Nanobody substitutions against Helicobacter ribonuclease P protein component

Target, the Helicobacter ribonuclease P protein component: MKLDSLKTKAEFDFIYKNARRFFHKSFVLYALRISHYKPKHFKDKRILEGIKSHQATLYLGLSISRKIGKANKRNLIKRRVRAIVYENRATFADFIFVFVAKEGITNVDFATLRADILFSFVKICEMYAKAPKAPMSRIES

Starting nanobody (numbered sequentially, not by an antibody scheme): QVQLVETGGGLVQPGGSLRLSCTASGFTFSLYIMTWYRQAPGKQRELVAVILAGGGFTNYTDSVRGRFTISRDNTKNMVYLQMNSLKPEDTAVYYCNVLLGDSWGQGTQVTVSS

In silico complex, binder last:
């Protein structure tokens, strides 16, 4: 399972528009399940195809503005979030994530941040699990 | 080819305990987040508990927090649910699965009856 990055404003905006999200006091987590997403607009389809052209199974965008803190603190948050996502990459395969840091996140210890991010992902997965599935009329073997 | 086999259910009085087991095969178990769900008659399947691949984080739905404990043994490809202080409202068929999994076992019936 390969993890790659989102880099462009268009890619981030695509996720902000189309992904499920969970609001936490210290961050917002966006997650889009690639296999379940059907683009309605040509622009969205083109952006998704551009992301998928990197041939990873999992993608992560990090939005950690300068208002969050000094560069060393922001870089620490980036490394921690990437590590959490990578540690669970088998479960997170087929997803595009965007993580948006909020003020106060620099005061959260790593164990708490890890637990809160993973809980947010579980809650987003519940949203996908509740979505209706297309009916199947044949027996799978 | 994912297979999940739930065992350990039964009939128990209120306040009693049961330990559910789930044997998993057909995937690299140690890499996946595992969950327990339950489904009472006439209700939608609901998440009960979740455990991370490494076992270092667990979480629970509010109605079972403090009474149920999820655990895993990655060497045996097993996930467990210890259920204490059982209540009639815990009566359901219990299922394990990988998070977002589409393959379901038969489940194991838990009946809490006075």
């Amino acid at each position: 399972m390969k993890l790659d990055s989102l880099k462009t404003k268009a890619e981030f905006d695509f996720i902000y528009k189309n992904a499920r999200r969970f609001f936490h006091k210290s961050f917002v987590l966006y997650a889009l399940r690639i296999s379940h997403y059907k683009p309605k607009h040509f622009k969205d389809k083109r952006i998704l195809e551009g992301i998928k052209s990197h041939q990873a199974t999992l993608y992560l965008g990090l939005s950690i503005s300068r208002k969050i803190g000094k560069a060393n603190k922001r870089n620490l948050i980036k490394r921690r979030v990437r590590a959490i996502v990578y540690e669970n990459r088998a479960t997170f395969a087929d997803f595009i994530f965007v993580f948006v840091a909020k003020e106060g996140i620099t005061n959260v210890d790593f164990a708490t941040l890890r637990a809160d991010i993973l809980f947010s992902f579980v809650k987003i997965c519940e949203m996908y699990a509740k979505a209706p599935k297309a009916p199947m009329s044949r027996i799978e073997s | 080819q994912v297979q999940l086999v739930e065992t350990g259910g039964g009939l128990v009085q209120p306040g009693g305990s049961l330990r559910l087991s789930c044997t998993a095969s057909g995937f690299t178990f140690s890499l996946y987040i595992m969950t327990w769900y339950r489904q009472a008659p006439g209700k939608q399947r609901e998440l009960v508990a979740v455990i991370l691949a490494g076992g270092g984080f667990t979480n629970y739905t509010d109605s079972v927090r403090g009474r149920f404990t999820i655990s895993r043994d990655n060497t045996k490809n097993m996930v467990y649910l210890q259920m204490n202080s059982l209540k009639p409202e815990d009566t359901a068929v219990y299922y394990c699965n990988v998070l977002l999994g589409d393959s379901w076992g038969q489940g194991t019936q838990v009946t809490v009856s006075s």

All structures and effects on binding described here were predicted by computation, and none was measured.

The first design, L99I in CDR3, was predicted to be neutral. Isoleucine keeps the size and hydrophobicity of leucine but branches closer to the backbone. Neither this design nor the starting nanobody could be placed reliably on the target, and the starting sequence remained the incumbent.

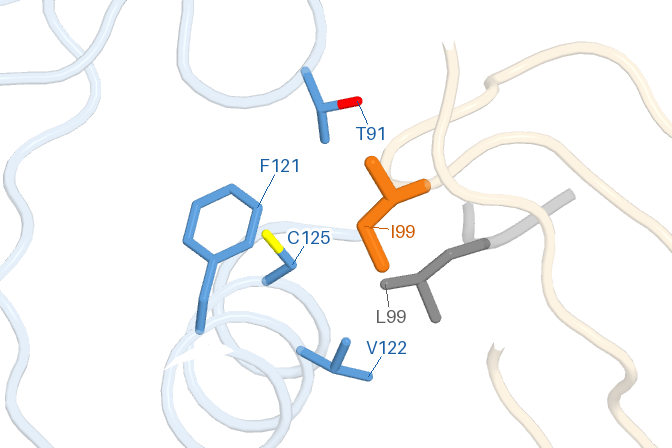
Binder L99I with target T91, F121, V122 and C125, showing the old side chain in gray, the new one in orange and target residues in blue. Each close-up shows one of several predicted models, with close polar atoms joined by dashes; the text follows the consensus of the predictions, so the two can differ.

L99F also left predicted affinity about where it was. A larger, aromatic side chain at this position still gave no dependable binding orientation.

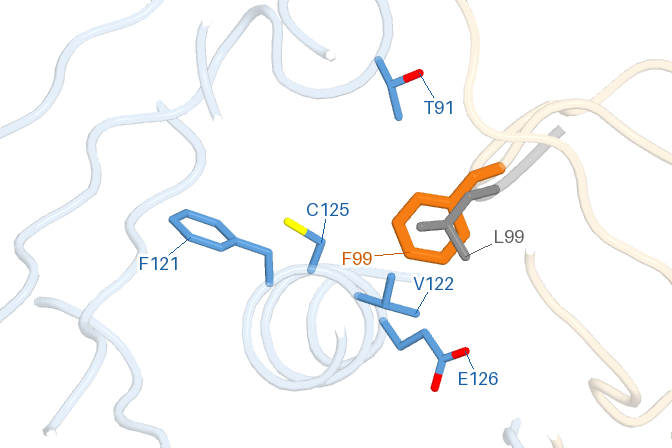
Binder L99F with target T91, F121, V122, C125 and E126.

In CDR1, L31F was predicted to make little difference to binding. The nanobody's placement was as unresolved with the ring as with leucine, leaving no contacts to compare.

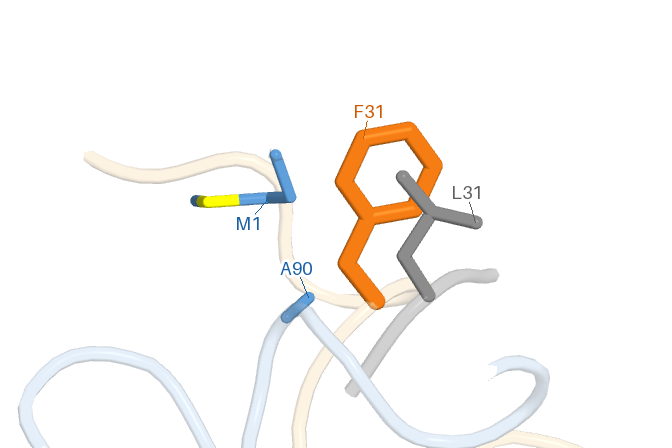
Binder L31F with target M1 and A90.

The I33V design was predicted to bind about as well as the incumbent. It shortened a hydrophobic CDR1 side chain by one carbon, and the binding mode stayed uncertain.

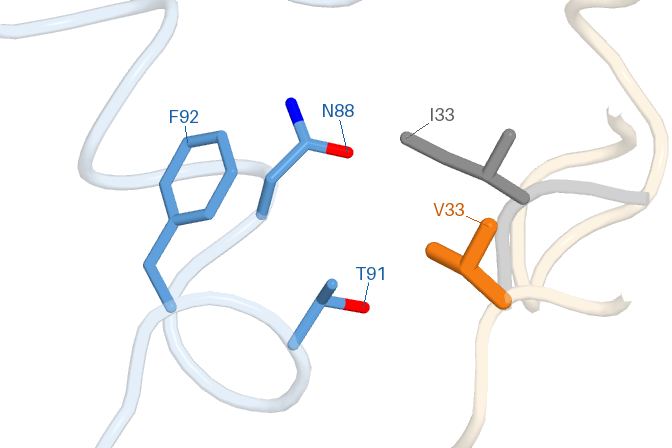
Binder I33V with target N88, T91 and F92.

V50I, in CDR2, was predicted to be neutral. Adding one carbon to this branched side chain did not settle where the nanobody sat.

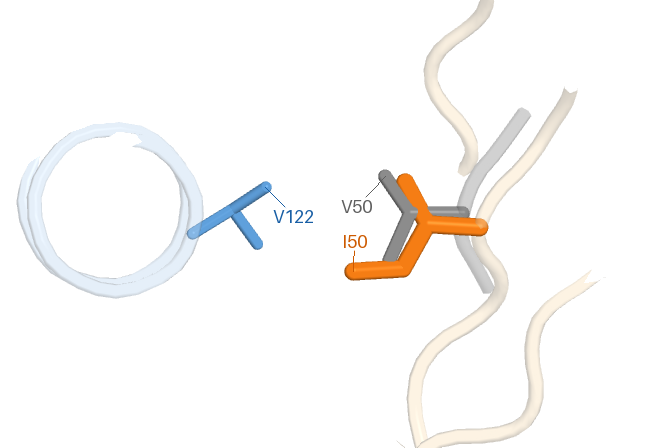
Binder V50I with target V122.

Predicted affinity was essentially unchanged by L52I. This exchange of isomers in CDR2 likewise produced no trustworthy model of the complex.

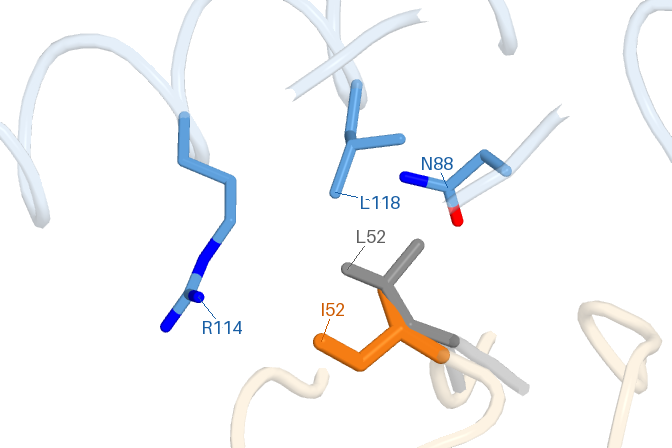
Binder L52I with target N88, R114 and L118.

I33K was predicted to impair binding and was dropped. Since valine had been tolerated here, the position may prefer a hydrophobic side chain to a long, charged one. Neither version had a reliable placement, so contacts could not confirm this.

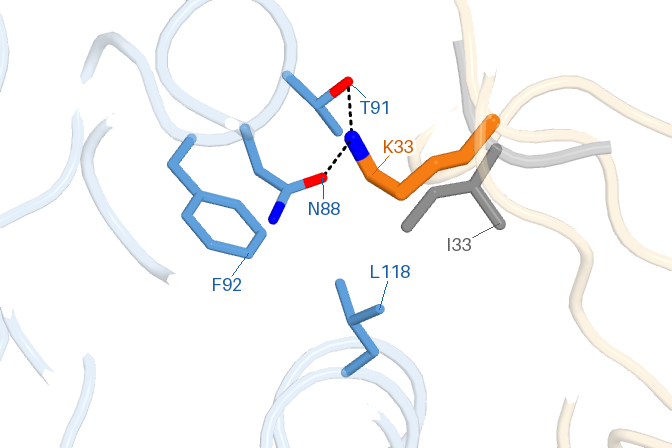
Binder I33K with target N88, T91, F92 and L118.

F57E, in CDR2, was predicted to improve binding, and this design became the incumbent. With phenylalanine the nanobody had no well-defined position. With glutamate it had one, in which binder E57 lay against the helical target residue R114 and formed a salt bridge with it. A charge pair is more selective about its partner than a hydrophobic ring is, which may have helped fix one orientation.

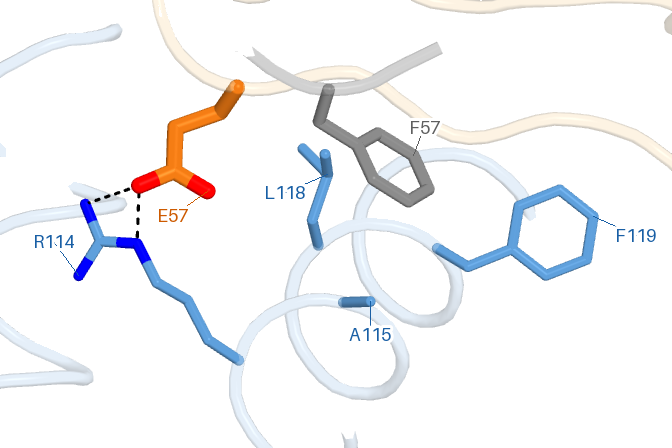
Binder F57E with target R114, A115, L118 and F119.

On the F57E background, L99A was predicted to be deleterious. Binder L99 had rested against target T91 and V122, and with alanine the nanobody again lacked a clear placement. The leucine probably supplied hydrophobic contact that a lone methyl group could not.

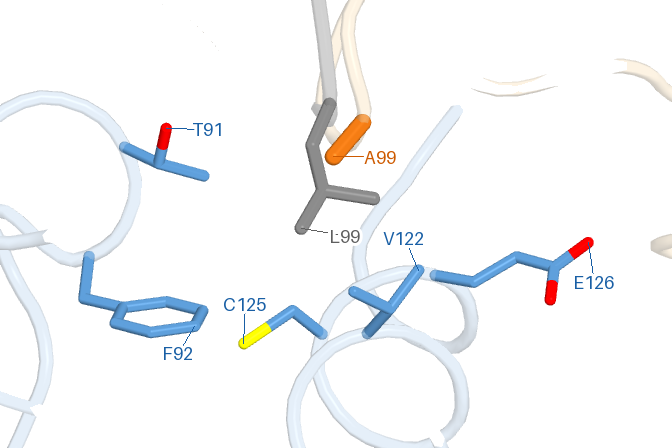
Binder L99A with target T91, F92, V122, C125 and E126.

Predicted affinity also fell with L99G. Glycine removed the side chain that had reached target T91 and V122, and the binding orientation became uncertain. Extra loop flexibility may have contributed, but lost bulk would account for both the alanine and glycine results. L99 was retained.

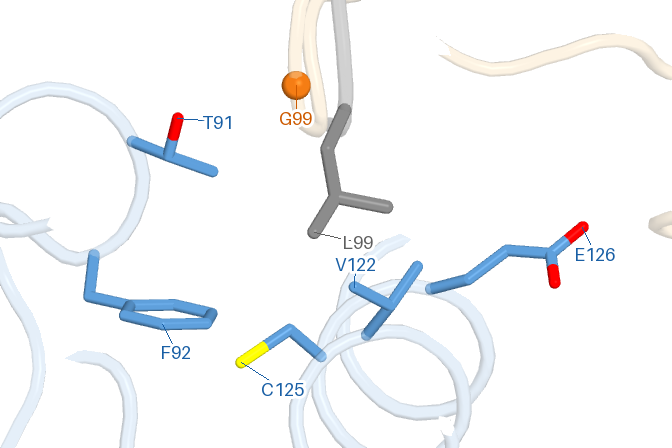
Binder L99G with target T91, F92, V122, C125 and E126.

L31V was predicted to have no appreciable effect on binding. Binder L31 had only grazed target A90 and T91, whereas valine sat against A90 in a shifted complex. Together with the earlier phenylalanine result, this suggested that position 31 was fairly indifferent to hydrophobic shape. The substitution was not carried forward.

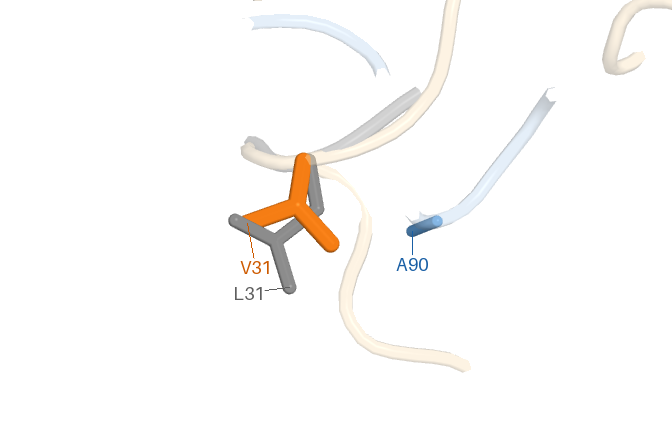
Binder L31V with target A90.

With Y32R, in CDR1, the nanobody was predicted to bind far more tightly, making Y32R/F57E the incumbent. Tyrosine had leaned on target A90, and arginine kept that contact while adding a hydrogen bond to target T91. Arginine suits such a role because its aliphatic stem can pack while its tip donates hydrogen bonds. The nanobody also moved. Binder E57 gained a salt bridge to target R80 and traded its packing against R114 for contact with L118, while binder D102 met target K130. The gain may therefore have come from the new arrangement as well as the local bond.

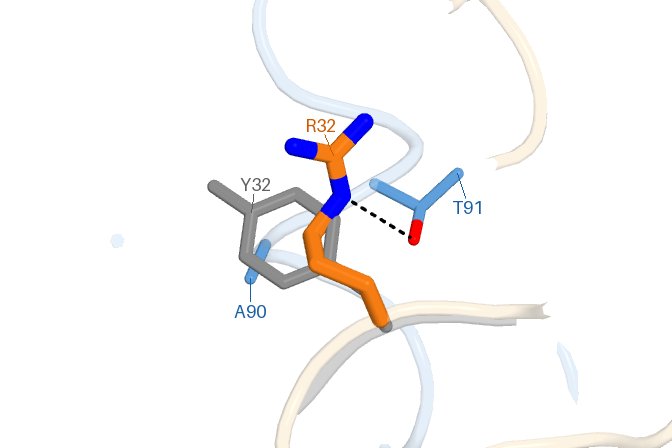
Binder Y32R with target A90 and T91.

Predicted affinity rose sharply with L100K, in CDR3, and Y32R/F57E/L100K took over as the incumbent. Leucine had contacted target T91, F95 and C125. Lysine lay against target R33, F95, F121 and C125, made a backbone hydrogen bond with R33, and hydrogen-bonded to the backbone of target T91 and A93. Its long carbon chain apparently preserved the hydrophobic role of leucine while its amino group reached backbone carbonyls, with no salt bridge involved.

The complex rearranged as well. Binder I33 gave up its packing against target N88 and F92 and its backbone hydrogen bond with T91, meeting V122 instead. Binder V50 gained contact with target F119, and the binder's framework residue L47 with target E126.

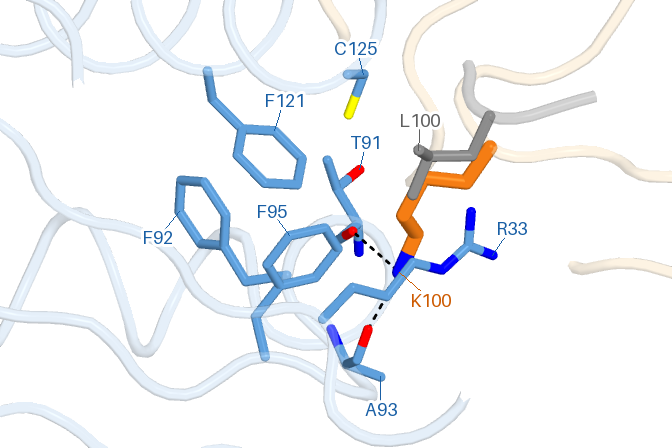
Binder L100K with target R33, T91, F92, A93, F95, F121 and C125.

The L52G design was predicted to bind more weakly than this incumbent. Binder L52 had covered target A115, L118 and F119, a hydrophobic patch on a helix, while glycine scarcely reached L118. As the nanobody shifted, binder R32 lost target A90 and binder I33 lost target V122, and binder L47 moved from target E126 to F119 and V122. Binder I33 regained its backbone hydrogen bond with target T91, but the new contacts seemingly did not make up for the uncovered patch.

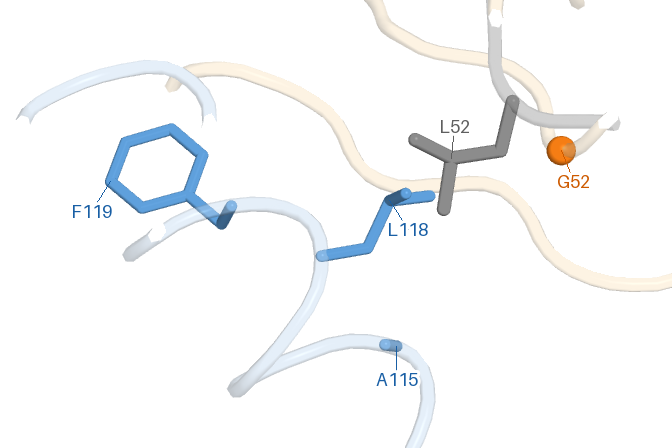
Binder L52G with target A115, L118 and F119.

L99A, now on the Y32R/F57E/L100K background, was predicted to impair binding severely. In this incumbent, binder L99 nestled against target F121, V122 and C125, whereas alanine made only glancing contact with T91, V122 and E126. The nanobody shifted, taking binder L52 off target A115 and F119 and moving binder L47 from target E126 to F119. The penalty was larger than on the F57E background, perhaps because L99 now supported a broader hydrophobic interface that included CDR2.

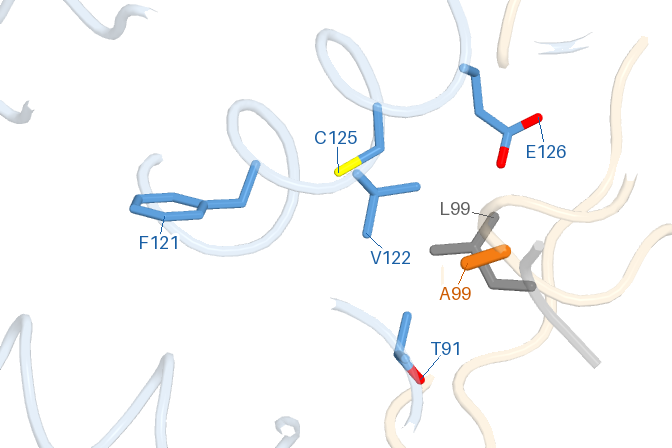
Binder L99A with target T91, F121, V122, C125 and E126.

A53V, in CDR2, was predicted to be deleterious, and the incumbent stood. Binder A53 had made a backbone hydrogen bond with target R114. Valine lost that bond and only brushed target N88 and R114, although binder L31 gained a backbone hydrogen bond with target T91. The branched side chain may have kept the loop from approaching R114 closely enough.

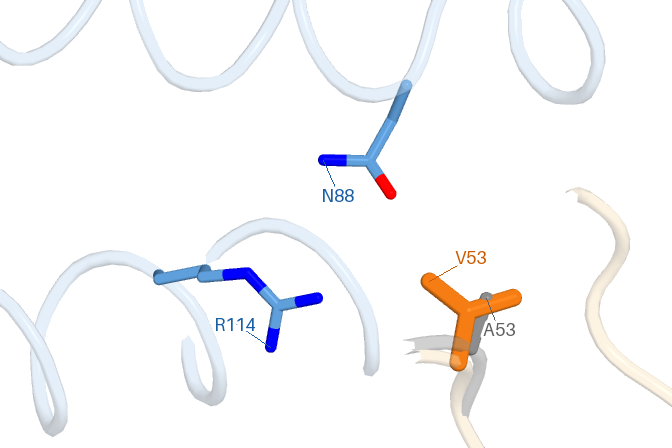
Binder A53V with target N88 and R114.

The best design overall was Y32R/F57E/L100K, which had a confidently modelled interface and was predicted to bind far better than the starting nanobody. Its sequence was: QVQLVETGGGLVQPGGSLRLSCTASGFTFSLRIMTWYRQAPGKQRELVAVILAGGGETNYTDSVRGRFTISRDNTKNMVYLQMNSLKPEDTAVYYCNVLKGDSWGQGTQVTVSS

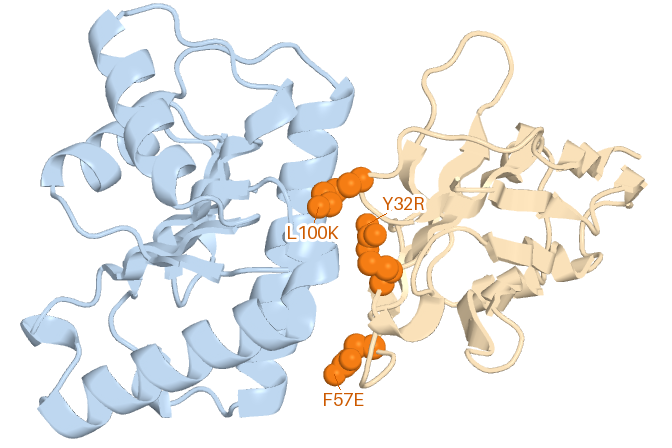
The whole final complex, with the target in pale blue, the binder in pale orange and the Y32R/F57E/L100K side chains as orange spheres.

Taken together, the predictions favored a binder that covered the target's helical surface at A115, L118, F119, F121, V122 and C125 with hydrophobic side chains. Binder L52 and L99 had the clearest support in this role, and binder I33 and V50 lay on the same surface. Binder N59 and L47 added contacts with target F119 and E126, respectively.

Around that core, the predictions favored charged side chains able both to pack and to make polar bonds. These were lysine at binder position 100, reaching the backbone of target T91 and A93, glutamate at 57, paired with target R114, and arginine at 32, against target A90. The bonds from binder R32 to target T91 and from binder E57 to target R80 were absent from the final complex, so they should not be read as requirements.

The changes to avoid, according to the predictions, were cutting binder L99 to alanine or glycine, removing the side chain of L52, enlarging A53 to valine and, on weaker structural evidence, placing lysine at binder position 33. Exchanges among medium and large hydrophobic residues brought no predicted gain, though most were tried before the nanobody had a defined placement and say little about the final interface.